Reshaping a nanobody against a SET domain methyltransferase

The target, a SET domain-containing protein-lysine N-methyltransferase from Verrucomicrobiota: MSKIQKWTAEDFEIRTSTIEGAGMGLFARHAIGKEDTIGYYTGEVITEKEFHDPNRPFSAYVMWVTKDHILVGEGPKANYTRYINHDDEPNAFLVVSSRWKTARFQALRDIEPGEEILFDYGEDYWE

The starting nanobody: QVQLQESGGGLVQAGGSLRLSCAAAGRTSSLGFMGWFRQAPGKEREFVGTMRLDSGNTYYADSVKGRFIISRDNAKNTVYLQMNSLKPEDTAVYYCAAHGPYGVNFNNMKYWGQGTQVTVSS

Predicted complex (target, then binder):
Amino acid sequence: MSKIQKWTAEDFEIRTSTIEGAGMGLFARHAIGKEDTIGYYTGEVITEKEFHDPNRPFSAYVMWVTKDHILVGEGPKANYTRYINHDDEPNAFLVVSSRWKTARFQALRDIEPGEEILFDYGEDYWE
Amino acid sequence: QVQLQESGGGLVQAGGSLRLSCAAAGRTSSLGFMGWFRQAPGKEREFVGTMRLDSGNTYYADSVKGRFIISRDNAKNTVYLQMNSLKPEDTAVYYCAAHGPYGVNFNNMKYWGQGTQVTVSS
Repeated sequence: MSKIQKWTAEDFEIRTSTIEGAGMGLFARHAIGKEDTIGYYTGEVITEKEFHDPNRPFSAYVMWVTKDHILVGEGPKANYTRYINHDDEPNAFLVVSSRWKTARFQALRDIEPGEEILFDYGEDYWE
Repeated sequence: QVQLQESGGGLVQAGGSLRLSCAAAGRTSSLGFMGWFRQAPGKEREFVGTMRLDSGNTYYADSVKGRFIISRDNAKNTVYLQMNSLKPEDTAVYYCAAHGPYGVNFNNMKYWGQGTQVTVSS
């Protein structure tokens, strides 16, 4: 599935999630077309051994691509996709590629301005 | 759909131990993580610890490291929280939570139990 256009952080708003207890969420400022790539999850790349390191600060924001390729969505290497929350009625889906060591979010349907971007783990797609 | 049911809560003296259980039912093969959260009166819900189900590897919040141990009985789709050296500060409702294998946001888990009360007396 090819990417058509790259969105940036300016195209989204971070504010209190519609999901109770989830903290902040990511909201579309503009219409997003079905199958558009919303963004790639980015962050520091660590291994499972490093994740277990007791000197490493805990983070709730992780993306497990493989056992040796875990993206930690903290700090300057992270981007807006760290704020995408789970819901059972999603408008986005997660595509994970162990070959390319990437995780990206794509729109599952047309998304209107103001909608929170939400995905369901059970709807993951693999490359 | 996955349903989670906690058990094992109760009253215990400071310094004591307690073991919580969380039984998972339904489509449990979709799960990648199972873990525990807690919420004390007047406080926000906080992460306690989780287990990655494919490896058995565990991850804990700093406040409980060395005192709490998560384990699993694969035959029963059950995850346990062994709580040792309990302190009054550990008093809370403890929730079991579960999530798929990727995109883990430990503050937004897909499935939640109803909670079980743990009270630690001084």

The nanobody begins with CDR2 against the target's helical Glu48, Phe51 and His52, while CDR3 reaches strand residues Val62 and Trp64 and loop residues including Ala60, His86 and Tyr121. Numbering is sequential along each chain, with no antibody scheme. All structures and binding effects here come from computation, not measurement. Each candidate changes the incumbent, the best design so far.

1. N108Y replaces CDR3's Asn108, which touches the target's Ala22, Asn85 and His86 and hydrogen-bonds to the His86 backbone. Is predicted binding stronger or weaker? Weaker. The candidate cannot be placed reliably, perhaps because a bulky ring suits this loop less than a compact amide.

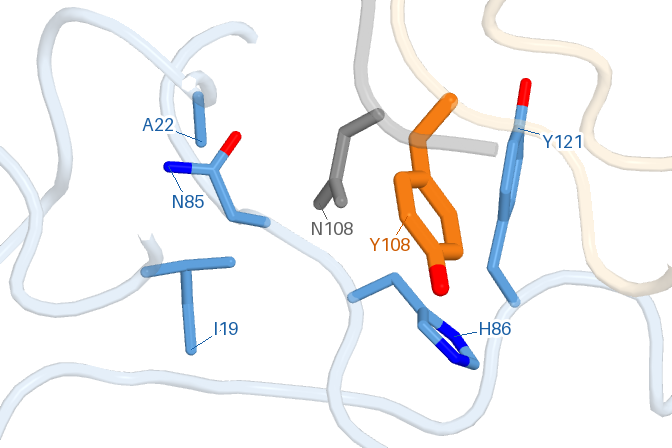
N108Y near target Ala22, Asn85 and His86, with the old side chain gray, the new orange and target residues blue. These views use one predicted model apiece and draw its polar contacts as dashes; only those that persist from model to model count as bonds in the text.

2. F33Y, Y59F and N108F come together. CDR1's Phe33 rests on target Trp64, CDR2's Tyr59 on Phe51 and His52, and Asn108 by His86. Should they enhance or reduce affinity? They are expected to reduce it. Again no dependable pose emerges; the ring at 108 is a suspect, though not isolated here.

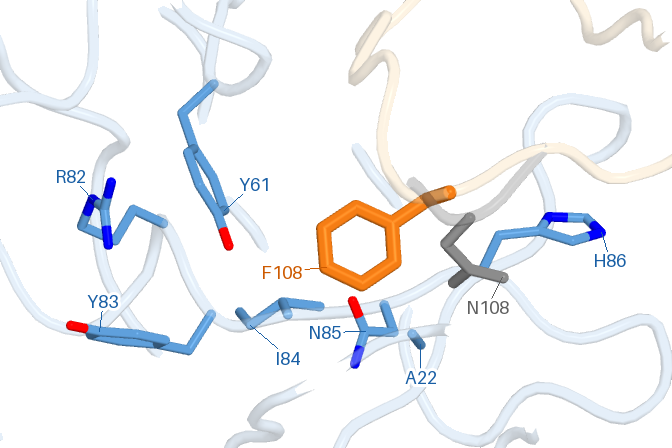
N108F, laid onto the earlier pose, near target Asn85 and His86.

3. N57Y replaces a CDR2 asparagine that hydrogen-bonds to target Glu48 and His52. Is it an upgrade? Yes, a predicted upgrade, and it joins the incumbent. Tyrosine lies against both residues without those bonds, suggesting that broad contact is worth more on this helix.

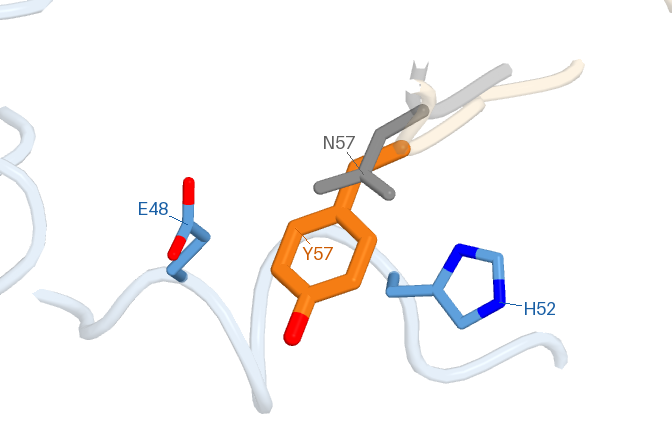
N57Y beside target Glu48 and His52.

4. Y102I and F106L change CDR3, where Tyr102 touches target Val96, Asp124 and Trp126, and Phe106 touches Phe51, Ala60 and Val62. How should binding compare with the incumbent's? It is likely impaired. Of those partners, Ile102 keeps only Trp126 and Leu106 only Ala60, so the smaller pair may cover too little in this pose.

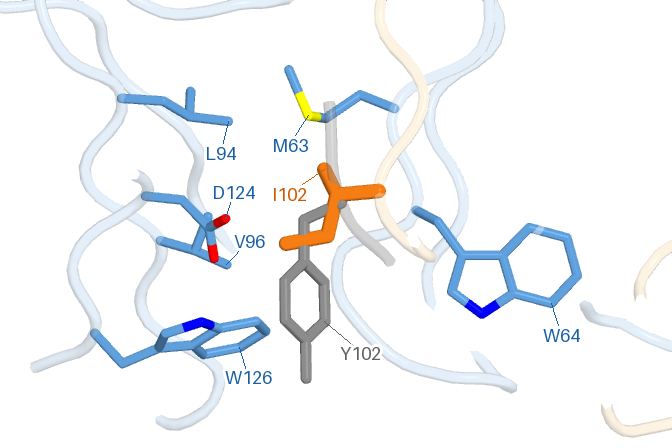
Y102I near target Val96, Asp124 and Trp126.

5. Next come Y59F, G103S and F106V. Tyr59 touches target Phe51 and Phe58 and bonds to the Pro57 and Ser59 backbone; Gly103's backbone bonds to Tyr121; Phe106 meets Phe51, Ala60 and Val62. Better binder, worse or equivalent? Far worse, by prediction. Those hydrogen bonds vanish and nonpolar contact shrinks, but blame cannot be apportioned.

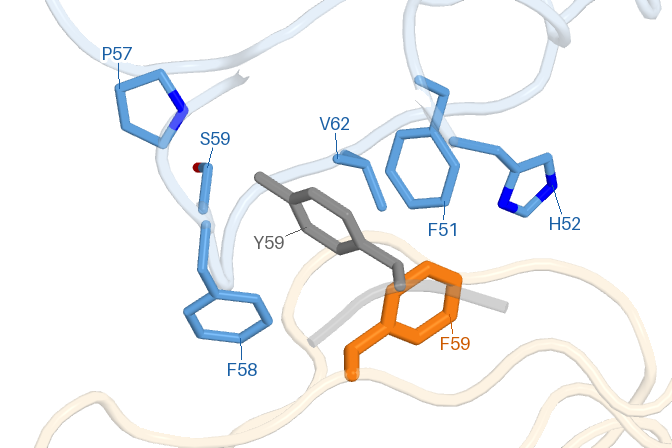
Y59F near target Phe51, Pro57, Phe58 and Ser59.

6. F33L replaces the ring touching target Phe51 and Trp64. Does modelled binding grow stronger or weaker? Weaker. Leucine makes no lasting contact, probably lacking the reach and flat face to meet these aromatics.

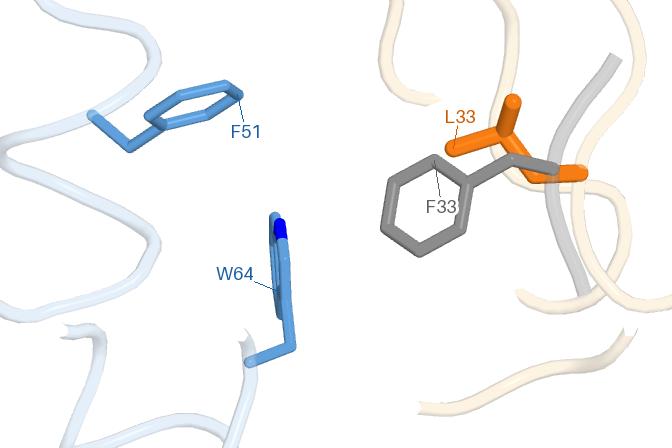
F33L with target Phe51 and Trp64.

7. Consider R52K, F106Y and N107Q. CDR2's Arg52 leans on target Trp64, Phe106 meets Phe51, Ala60 and Val62, and Asn107 grazes Gly21, Ala60 and Tyr61. Are these affinity-enhancing or affinity-reducing? The expectation is reducing. Lys52 keeps Trp64 and Gln107 touches Ala60, but Tyr106 loses Phe51 and Val62. Its hydroxyl may suit that nonpolar patch poorly, though it is not tested alone.

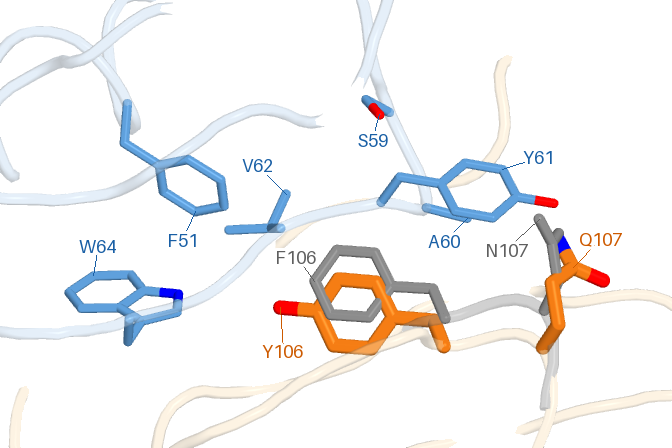
F106Y and N107Q near target Phe51, Ala60, Tyr61 and Val62.

8. H99Q and N105I alter CDR3. His99 touches target Tyr121, while Asn105 touches Tyr61 and bonds through its backbone to Tyr121. An upgrade? Yes, the prediction says so, and both are kept. The pose shifts: Gln99 retains Tyr121, Ile105 nestles among target Tyr41, Met63, Leu94, Phe105 and Phe119, and Gly103 pairs with the Trp64 backbone. Filling that hydrophobic pocket plausibly helps, but the credit belongs to the pair.

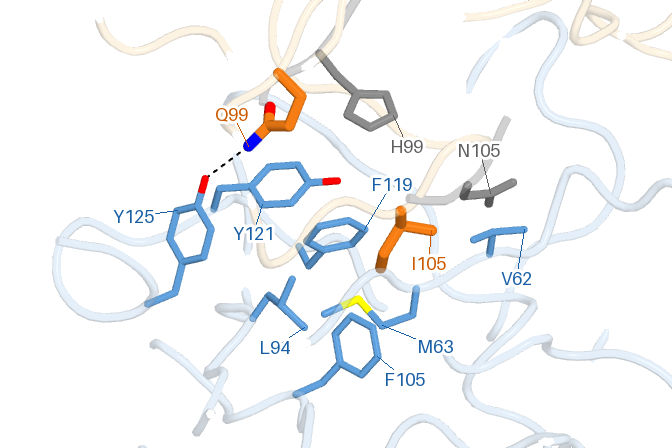
N105I and H99Q near target Met63, Leu94, Phe105, Phe119 and Tyr121.

9. G103D adds a side chain to the glycine now paired with target Trp64. What is expected relative to the incumbent? Binding is likely much impaired. The pose moves, the pairing disappears, and Asp103 lands near target Asp124. Crowding may disrupt the close backbone approach, with like charges adding to the cost.

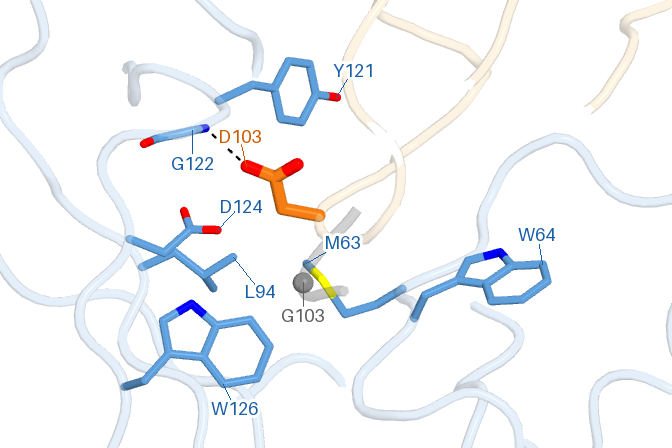
G103D near target Trp64, Tyr121, Gly122 and Asp124.

10. Q99N and I105F change the glutamine against target Tyr121 and the isoleucine in the pocket. Is this a better, worse or equivalent binder? About equivalent in the model, so the incumbent stays. The binder's Phe105 trades the pocket for target Val62, while Asn99 gains a hydrogen bond to Tyr121 and Asn108 one to the Ile84 backbone. Gains may offset losses.

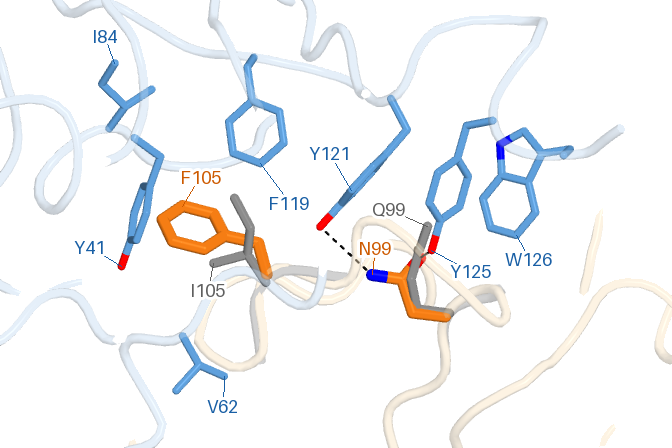
I105F and Q99N near target Val62, Phe119 and Tyr121.

11. Y102I returns alone, with Tyr102 now touching target Trp64 and Thr66. Stronger or weaker? Predicted stronger, and it is carried forward. Isoleucine only brushes Trp64 and Val65, so contacts do not explain the gain. Its earlier setback came in another pose and with a companion change.

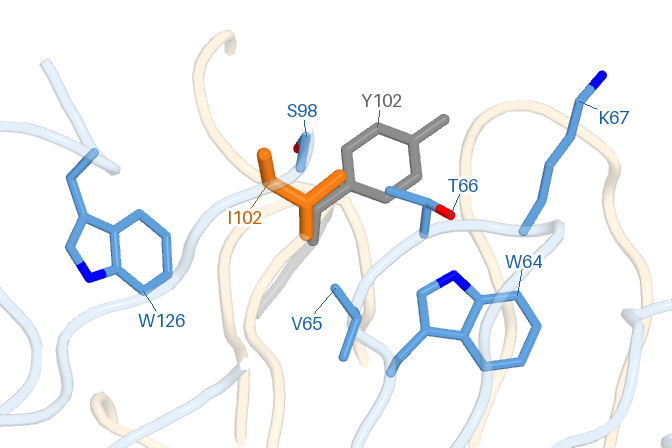
Y102I near target Trp64, Val65 and Thr66.

12. A98F enlarges an alanine at the base of CDR3 that makes no persistent target contact. Will affinity be enhanced or reduced? Reduced, the model expects. Phe98 reaches target Trp126, but Tyr59 loses its bond to the target's Ser59 backbone. The bulk may disturb how the nanobody sits.

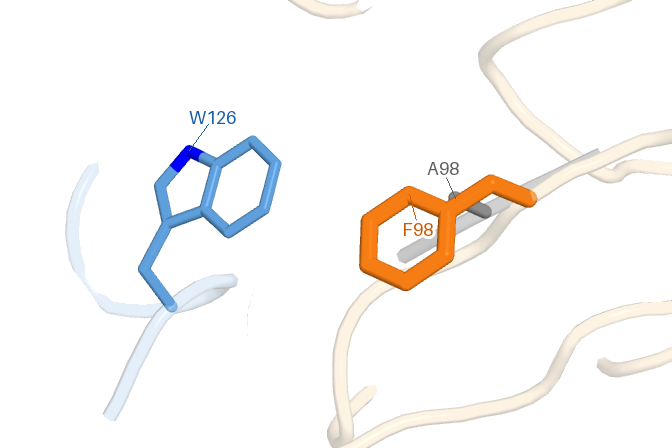
A98F with target Trp126.

13. F106L now comes alone. Phe106 touches target Phe51, Val62 and Trp64 and pairs with the Val62 backbone. Is this an upgrade? More of a predicted sidegrade, and it is not adopted. Leucine keeps all that and adds Ala60, so in this pose a ring seems unnecessary.

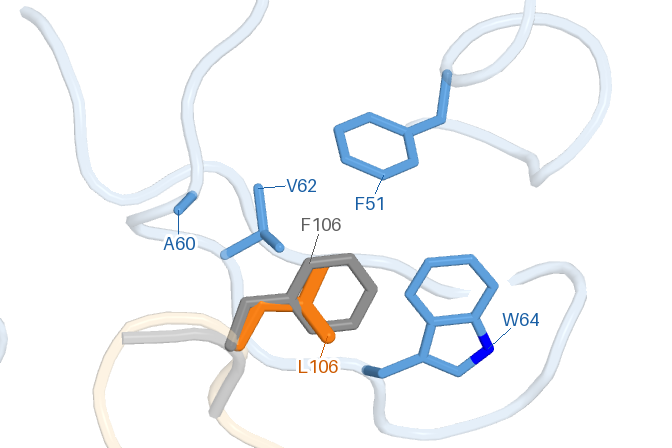
F106L among target Phe51, Ala60, Val62 and Trp64.

14. Now take R52N, V104A and F106L. Arg52 forms a salt bridge with target Glu48 and touches Trp64, Val104 pairs with the Trp64 backbone, and Phe106 sits as before. Where does binding stand against the incumbent? Likely improved, so all three stay. Asn52 hydrogen-bonds to Glu48, Ala104 preserves the pairing, Leu106 again adds Ala60, and Ile102 reaches target Val96. Since F106L alone was neutral, the gain presumably involves the other changes.

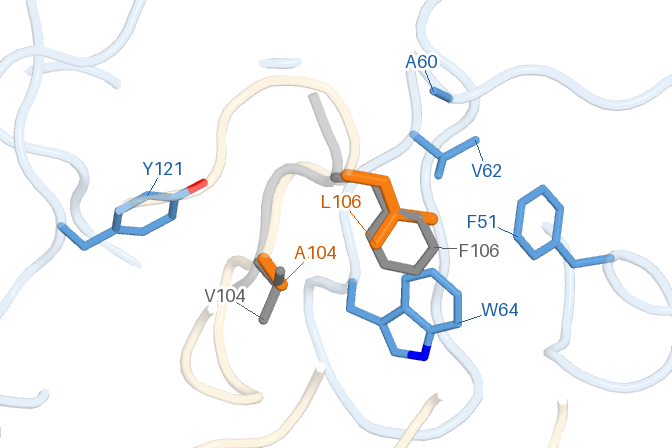
F106L and V104A near target Phe51, Ala60, Val62 and Trp64.

15. Y59F, P101G and M109I follow. Tyr59 now hydrogen-bonds to target Glu48 and touches Phe51, His52, Phe58 and Trp64; in CDR3, Pro101 skims Trp64 and Met109 skims His86. Better, worse or equivalent? A far worse binder is predicted. Phe59 loses Glu48 and Trp64, Gly101 remains marginal, and Ile109's backbone bonds to His86. The missing hydroxyl and a floppier loop are both plausible causes.

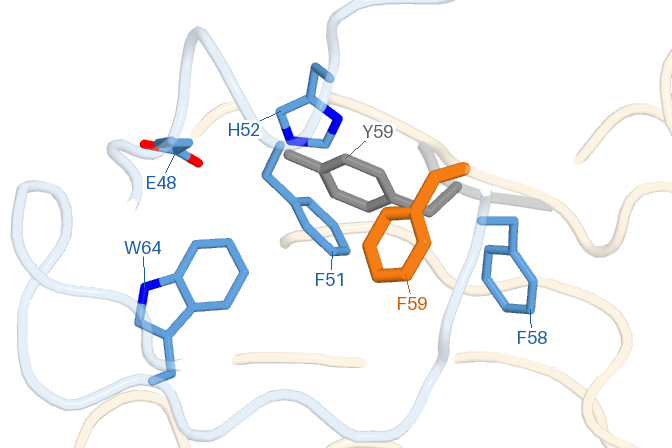
Y59F among target Glu48, Phe51, His52, Phe58 and Trp64.

16. G103I puts a branched, uncharged side chain where glycine pairs with target Trp64. Is computed binding stronger or weaker? Far weaker. The pairing goes, Ile103 makes only glancing contact, and framework Arg45 loses its bonds to target Glu20 and Gly21. With serine and aspartate also appearing in heavy losses, lack of room seems the common problem.

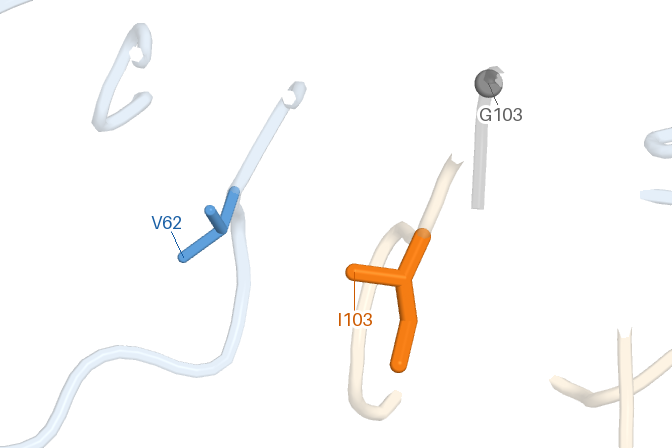
G103I near target Val62, with the old binder laid onto the new pose.

17. P101L replaces the proline skimming target Trp64. Enhancing or reducing for affinity? It is expected to be neither, and the incumbent stands. Leu101 touches target Trp64 and Lys67, but Ile102 loses Val96, perhaps an even trade.

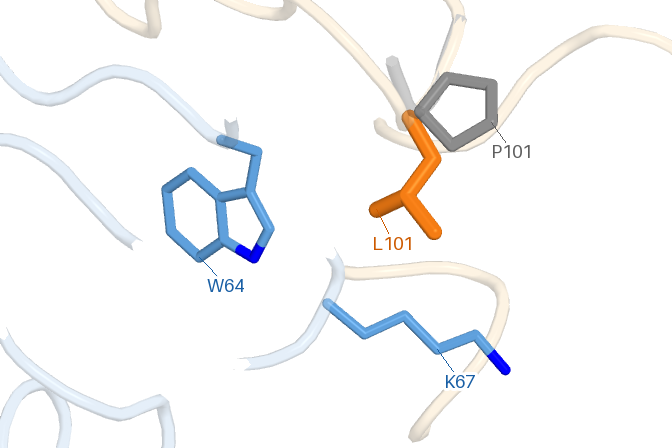
P101L beside target Trp64 and Lys67.

The best design is candidate 14, carrying R52N, N57Y, H99Q, Y102I, V104A, N105I and F106L. It is predicted to bind far better than the start, with a confidently modelled interface.

Its sequence: QVQLQESGGGLVQAGGSLRLSCAAAGRTSSLGFMGWFRQAPGKEREFVGTMNLDSGYTYYADSVKGRFIISRDNAKNTVYLQMNSLKPEDTAVYYCAAQGPIGAILNNMKYWGQGTQVTVSS

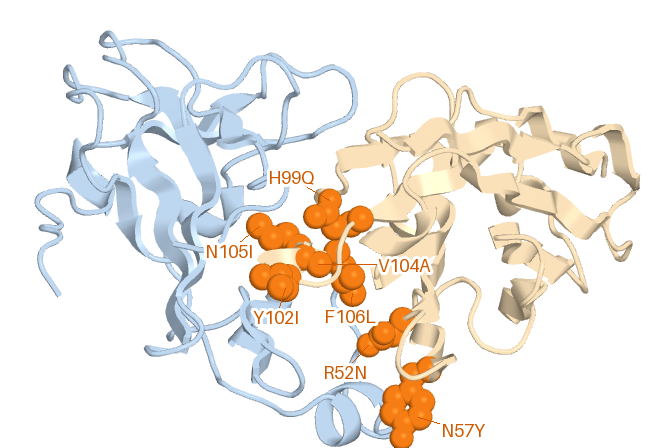
The final complex, target pale blue and binder pale orange, with side chains that differ from the start as orange spheres.

What does this target want? The predictions favor a CDR3 lying closely along its strand and loop, with binder Gly103 and Ala104 bonding backbone to backbone with Trp64, Leu106 with Val62, and Asn107 with Ala60. They favor glycine at 103, isoleucine over tyrosine at 102 in this pose, and leucine or phenylalanine at 106. Ile105 against target Met63 and Phe119 fits well, though its benefit is never separated from that of Gln99.

At the target's helix, they favor binder Tyr57 over Glu48 and His52, with Asn52 and Tyr59 offering hydrogen bonds to Glu48; every candidate with Y59F loses, but always alongside other changes. Binder Phe33 supplies a ring against target Trp64, Asn108 a small amide for the backbone of Ile84 and His86, and Lys110 a positive charge for Asp88 and Asp120. The predictions discourage side chains at 103, rings at 98 or 108, and leucine at 33.